User: My target is RicR, a copper-sensing transcriptional repressor from Mycobacterium tuberculosis, and my binder is an antibody Fv.

Target: TAAHGYTQQKDNYAKRLRRVEGQVRGIARMIEEDKYCIDVLTQISAVTSALRSVALNLLDEHLSHCVTRAVAEGGPGADGKLAEASAAIARLVRS

Starting Fv: VH: EVQLVQSGAEVKKPGESLKISCKGSGYTSTNSYIGWVRQMPGKGLEWMGMIQLDNSATYYSEKFKVQVTISADKSISTAYLQWSSLKASDTAMYYCARDDEDYGDAFPYWGQGTLVTVSS VL: DIVMTQTPLSLSVTPGQPASISCRSSQSLTDSKSDSYLHWYLQKPGQSPQLLIYEASKRASGVPDRFSGSGSGTDFTLKISRVEAEDVGVYYCMQNWFPPYTFGQGTKVEIK

Computed backbone of the complex, before any changes:
Amino acid sequence: TAAHGYTQQKDNYAKRLRRVEGQVRGIARMIEEDKYCIDVLTQISAVTSALRSVALNLLDEHLSHCVTRAVAEGGPGADGKLAEASAAIARLVRS
Amino acid sequence: EVQLVQSGAEVKKPGESLKISCKGSGYTSTNSYIGWVRQMPGKGLEWMGMIQLDNSATYYSEKFKVQVTISADKSISTAYLQWSSLKASDTAMYYCARDDEDYGDAFPYWGQGTLVTVSS
Amino acid sequence: DIVMTQTPLSLSVTPGQPASISCRSSQSLTDSKSDSYLHWYLQKPGQSPQLLIYEASKRASGVPDRFSGSGSGTDFTLKISRVEAEDVGVYYCMQNWFPPYTFGQGTKVEIK
Repeated sequence: TAAHGYTQQKDNYAKRLRRVEGQVRGIARMIEEDKYCIDVLTQISAVTSALRSVALNLLDEHLSHCVTRAVAEGGPGADGKLAEASAAIARLVRS
Repeated sequence: EVQLVQSGAEVKKPGESLKISCKGSGYTSTNSYIGWVRQMPGKGLEWMGMIQLDNSATYYSEKFKVQVTISADKSISTAYLQWSSLKASDTAMYYCARDDEDYGDAFPYWGQGTLVTVSS
Repeated sequence: DIVMTQTPLSLSVTPGQPASISCRSSQSLTDSKSDSYLHWYLQKPGQSPQLLIYEASKRASGVPDRFSGSGSGTDFTLKISRVEAEDVGVYYCMQNWFPPYTFGQGTKVEIK
């Protein structure tokens, strides 16, 4: 298959997700230590924001890649890629 | 070149408020943390907490959670450390530092430090 | 919190001789990919801390090759193959396995 839109930045995304792994380990530790619930929720919110940022960047790169290729190819291929991107956006918004 | 420039030394009395700053330049990553580290006179380094500039997500060491507020203004790449009521025991050097994903999320960039002296 | 214990706390070294500093953590800092979340800093007199070694064994930019780090799990070591006058200061290990991040107590290195 063709390369995915995020392949060129794979190392960057892996490093960002490594940071998220560390924060999740911290949340698990907080629960083990019976930390105050609101503090745990605050950290969960921070991790969720970090994941959402990664997701948006992945989507942005995917859209840029797909649009560029679709413009070069034209026709039904462009429409298909735009529909796929729109569906991905809808899923992210509802999550 | 990444630089962190902190606000100048402060001499305060107990009970006064204070907000010190750490302005970054030369680095455009939006997912980096700015951490704050305390060093009491003649003592070692203590990690106080950190904030991510792009979403203001904060994490505090339990020891400092109710004593200080960490905040940021990403439009000017600046993080802040703030006390509502200083105590003599807050006398210390305060460093800011910025992490870097290319260094395993360690903190390779440090500000010059802000000396805070609290005395009657 | 993860407790970081350094030994020795103070070290007097003749110039040109090696030095070794140990850091022990209260729990493993090494992940399943063998990456260690343990870093070494040097604070020279009157200066801000500077990163020397990251991920247990990797030298930060500009750090001389006489500095090396090793270890995994809960036991880590910083070595200086030949101590020079400019190496005087306090050395700290630091973990970023999970927040809150923590430092060791520091090891003061001085020339005798």

What is the site like?

Reply: It is mostly helical, with a basic stretch (K15, R16, R18, R19, R25, R29) and an uncharged patch (Q23, Q43, A46, S49, A50, S53). All structures and binding outcomes here are computed, not measured. Binder residues carry H: or L: for the heavy or light chain, target residues have no prefix, and numbering runs sequentially along each chain.

User: What do H:Y33W, H:N55L and H:Y59L do together?

Reply: Predicted affinity falls sharply, so the start remains the running best. Originally, H:Y33 rests against R19, H:N55 hydrogen-bonds to S49 and H:Y59 lies against Q43. The mutant cannot be placed reliably on the target, so its contacts offer no explanation and no single swap can be blamed.

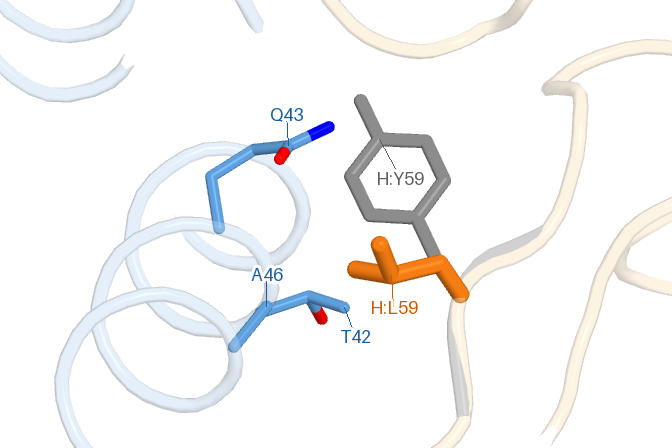
H:Y59L near T42, Q43 and A46, with the old binder overlaid on the new pose, the old side chain gray, the new one orange and target residues blue. Throughout, dashed lines are the polar contacts of just the one model drawn; some don't hold up in repeat predictions, and the text doesn't count them.

User: What about H:N31D, H:E101I and L:F98E?

Reply: This mutant is predicted to boost binding and becomes the running best. H:N31 only grazes R16 and R19, whereas H:D31 forms a salt bridge with R16 and a backbone hydrogen bond with R19. H:I101 extends the glutamate's packing on K15 to R16. L:E98 loses the phenylalanine's contact with G26 but stays against R25 and R29, pairing with the latter's charge, and L:Q27 gains a hydrogen bond to R29. Matching acids to arginines plausibly helps, though this mutant does not separate the swaps.

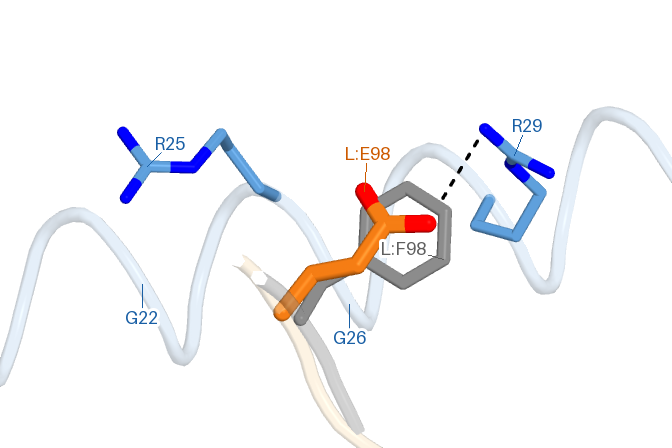
L:F98E beside G22, R25, G26 and R29.

User: How does H:D31Y fare on that background?

Reply: Predicted affinity holds about level, and H:D31 stays. Tyrosine gives up the R16 salt bridge but leans on that arginine, hydrogen-bonds to N12 and keeps the backbone bond to R19. The new contacts may offset the lost charge.

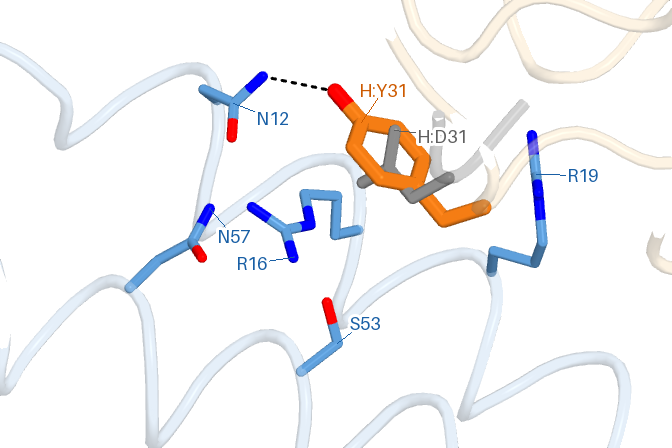
H:D31Y with N12, R16 and R19.

User: And H:N55Y?

Reply: It is predicted to stabilize the complex and is carried forward. This CDR-H2 position trades a hydrogen bond to S49 for packing across S49, A50 and S53. Such small side chains probably leave room for a ring to lie along the helix. Nearby, H:Y59 gains a hydrogen bond to Q23.

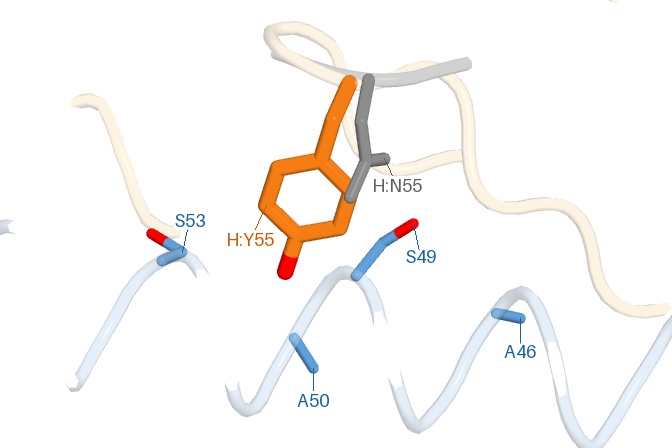
H:N55Y beside A46, S49, A50 and S53.

User: What does H:Y59Q do?

Reply: Predicted affinity hardly moves, so the running best keeps tyrosine. The ring sits against Q23, Q43 and A46, with a hydrogen bond to Q23, while glutamine only brushes Q23 and Q43. H:T58 also loses its backbone bond to Q43. Gains by H:D31 and H:I101 around R16 may compensate.

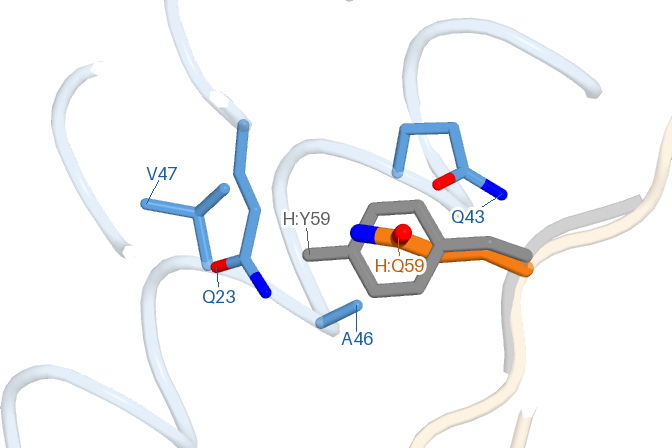
H:Y59Q with Q23, Q43, A46 and V47.

User: Suppose H:Y59Q comes with H:M50E and H:Y55S?

Reply: The trio leaves predicted binding much the same and is not kept. H:M50 scarcely reaches Q23, whereas H:E50 forms a salt bridge with R19. Meanwhile, H:S55 retains only S49 from the ring's footprint, and H:Q59 only Q23. The added charge pair might balance the lost packing.

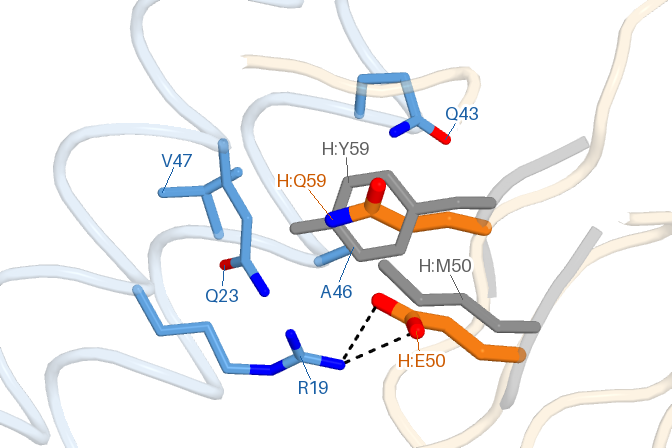
H:Y59Q and H:M50E with R19, Q23, Q43 and A46.

User: What happens with H:Q52N?

Reply: Predicted affinity rises, making this the running best. Glutamine has no lasting target contact, and the shorter asparagine merely skims R19, so direct contacts explain little. The effect may be indirect, as H:I101 gains packing against N12 and R16.

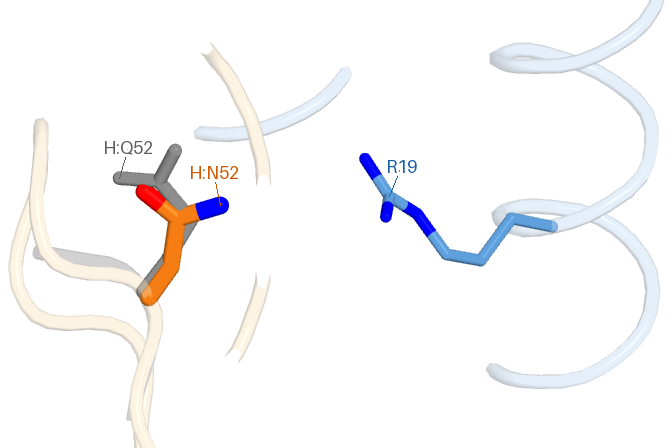
H:Q52N near R19.

User: How about H:Y59T?

Reply: That swap is predicted to diminish binding and is dropped. Threonine touches and hydrogen-bonds to Q43 but loses tyrosine's contacts with Q23 and A46. Since glutamine is tolerated here, the trouble may be threonine's short, branched shape more than the missing ring.

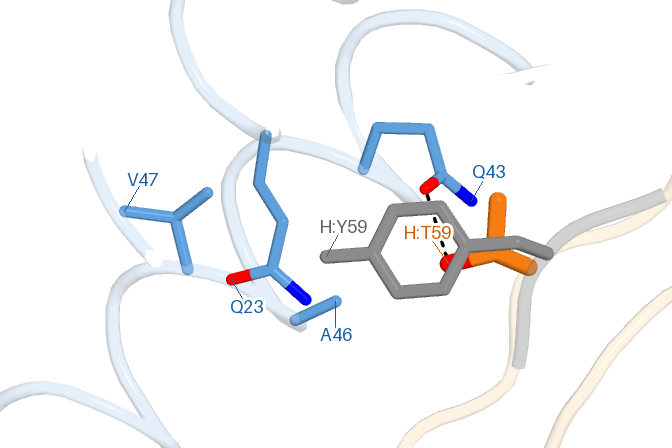
H:Y59T with Q23, Q43, A46 and V47.

User: What if H:I101E restores the starting glutamate?

Reply: Predicted affinity falls, so isoleucine stays. It nestles against N12, K15 and R16, while glutamate touches only K15 and forms no salt bridge. Despite its basic surroundings, this CDR-H3 position seems better served by hydrophobic packing, which the long carbon stems of lysine and arginine allow.

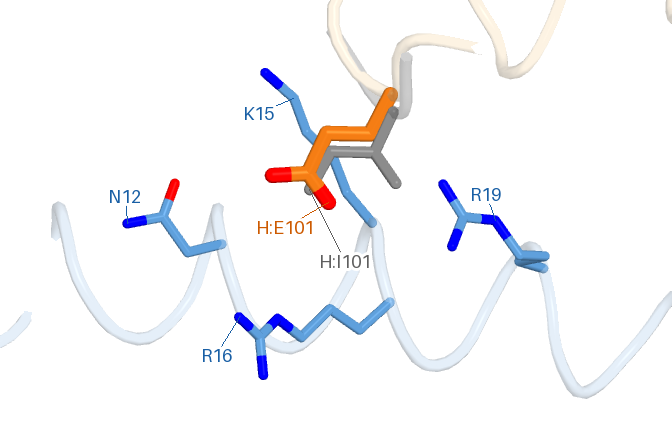
H:I101E among N12, K15, R16 and R19.

User: And the reversal H:Y55N?

Reply: It is predicted to destabilize the complex severely, and tyrosine is retained. Asparagine recovers its hydrogen bond to S49 but leaves A50 and S53, and H:D31 loses its salt bridges to R16 and R19. The ring may therefore also help position the neighboring loop.

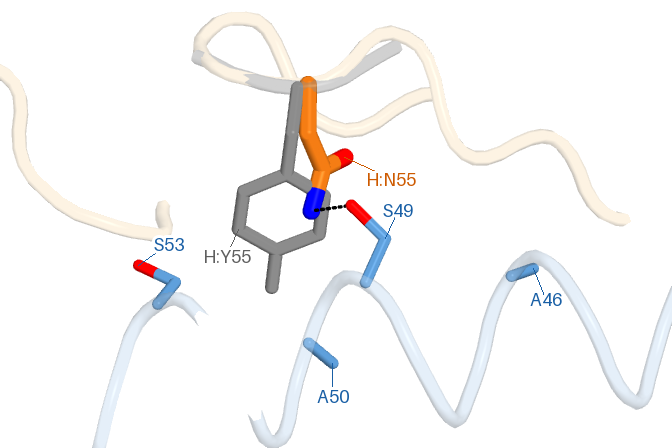
H:Y55N beside A46, S49, A50 and S53.

User: What does L:W97Y change?

Reply: Predicted affinity is essentially unchanged, and the running best stands. Both aromatics lie against R25 and make a backbone hydrogen bond to it, so the smaller ring appears sufficient in this part of CDR-L3.

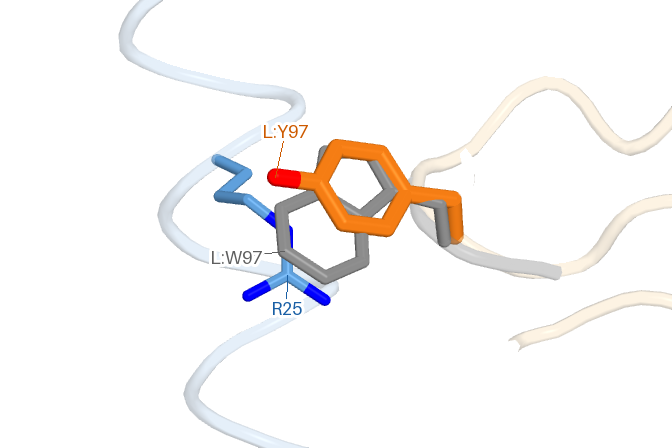
L:W97Y next to R25.

User: What about H:D105M?

Reply: The prediction is roughly neutral, so aspartate remains. Methionine forfeits the salt bridge to R19 but keeps touching it and also reaches R18. The extra packing may cover the loss, especially with H:D31 and H:D99 still pairing with R19.

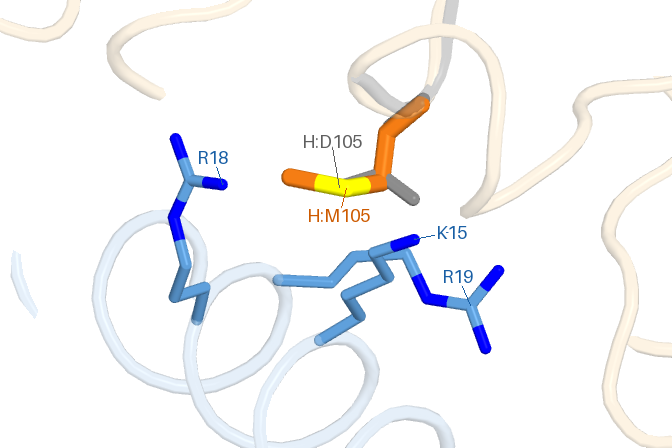
H:D105M with K15, R18 and R19.

User: How does H:D31Y fare in the current running best?

Reply: Here it is predicted to diminish binding and is set aside. Tyrosine again hydrogen-bonds to N12, leans on R16 and keeps the backbone bond to R19. However, the aspartate it replaces now bridges R19 as well as R16, which may explain why a previously neutral swap carries a cost.

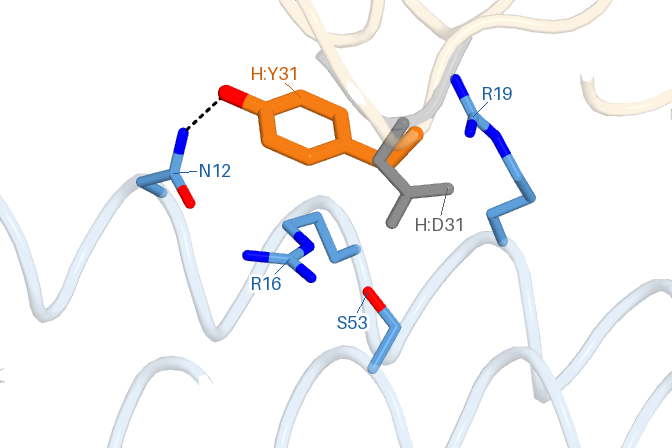
H:D31Y with N12, R16, R19 and S53.

User: What comes of H:D31N, H:A57G and H:D99T together?

Reply: Predicted affinity falls steeply, and none is kept. H:N31 gains a hydrogen bond to S53 but cannot form the salt bridges to R16 and R19. H:T99 likewise loses its bridge to R19, and H:G57 lacks the methyl group that meets A46. Removing acids around R19 is a likely cause, though the individual shares are unknown.

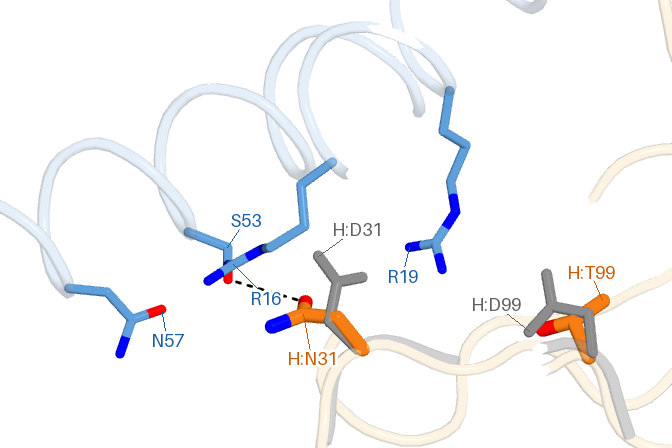
H:D31N and H:D99T with R16, R19, S53 and N57.

User: And H:Y59M?

Reply: There is little change in predicted binding, so H:Y59 stays. Methionine loses the Q23 hydrogen bond and the A46 contact but still spans Q23 and Q43. That fits the idea that reach matters more here than aromaticity.

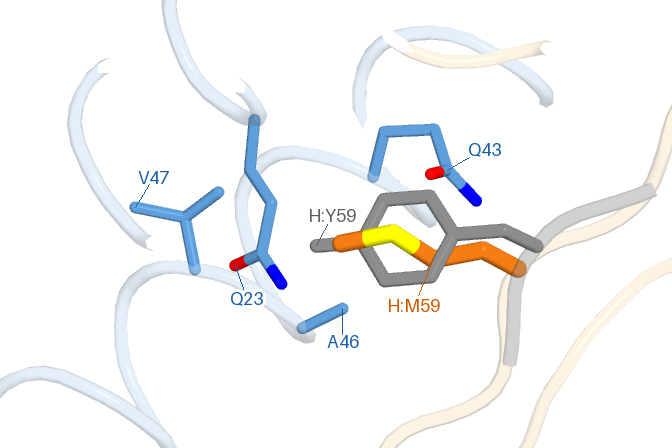
H:Y59M with Q23, Q43, A46 and V47.

User: What does L:P99Q do?

Reply: It is predicted to destabilize the complex and is not adopted. Proline sits against Q23, whereas glutamine makes only glancing contact with G22, Q23, G26 and Q43. Proline's rigidity may also help hold CDR-L3 in shape.

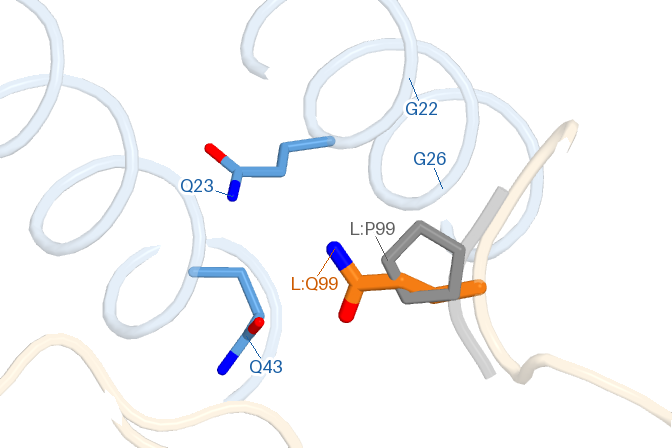
L:P99Q among G22, Q23, G26 and Q43.

User: What about H:D31K?

Reply: Predicted affinity falls a long way, leaving the running best as it is. Lysine keeps the backbone bond to R19 but loses the salt bridges and brings a positive charge close to R16. Repulsion probably explains why it fares worse than uncharged tyrosine.

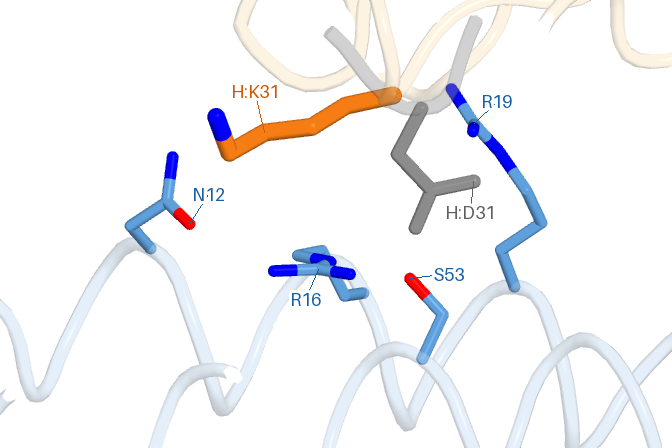
H:D31K with N12, R16, R19 and S53.

User: Which design comes out best overall?

Reply: The one carrying H:N31D, H:Q52N, H:N55Y, H:E101I and L:F98E. Its predicted affinity is far above the start's, and its interface is modelled with moderate confidence.

Final Fv: VH: EVQLVQSGAEVKKPGESLKISCKGSGYTSTDSYIGWVRQMPGKGLEWMGMINLDYSATYYSEKFKVQVTISADKSISTAYLQWSSLKASDTAMYYCARDDIDYGDAFPYWGQGTLVTVSS VL: DIVMTQTPLSLSVTPGQPASISCRSSQSLTDSKSDSYLHWYLQKPGQSPQLLIYEASKRASGVPDRFSGSGSGTDFTLKISRVEAEDVGVYYCMQNWEPPYTFGQGTKVEIK

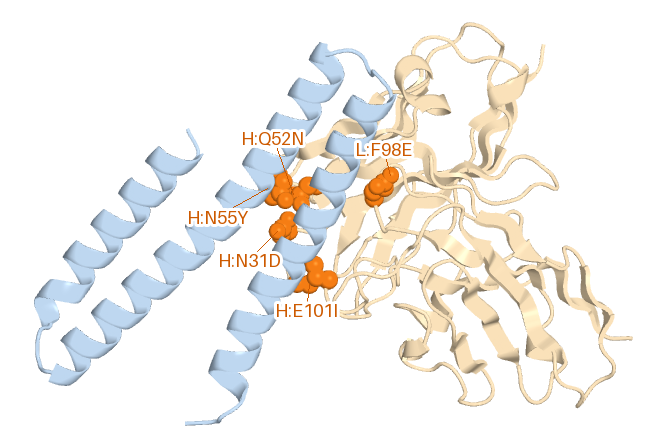
The whole final complex, with the target pale blue, the binder pale orange and side chains that differ from the start as orange spheres.

User: So what does this target want from a binder?

Reply: The predictions favor acids placed where they can pair with the basic stretch, most clearly H:D31 against R16 and R19. H:D99 with R19, H:D102 with K15, L:D35 and L:E55 with R18, and L:E98 with R29 follow the same pattern, though none is tested alone.

They also favor packing: an aromatic like H:Y55 over S49, A50 and S53, a hydrophobic side chain like H:I101 against N12, K15 and R16, and L:P99 on Q23. The shorter amide of H:N52 is preferred, for unclear reasons. There is latitude at H:Y59 for methionine or glutamine, at L:W97 for tyrosine and at H:D105 for methionine.

They disfavor a positive charge replacing H:D31, asparagine replacing H:Y55, threonine replacing H:Y59 and glutamine replacing L:P99. Even on this basic surface, they argue against trading good packing for an acid that finds no partner, as in H:I101E.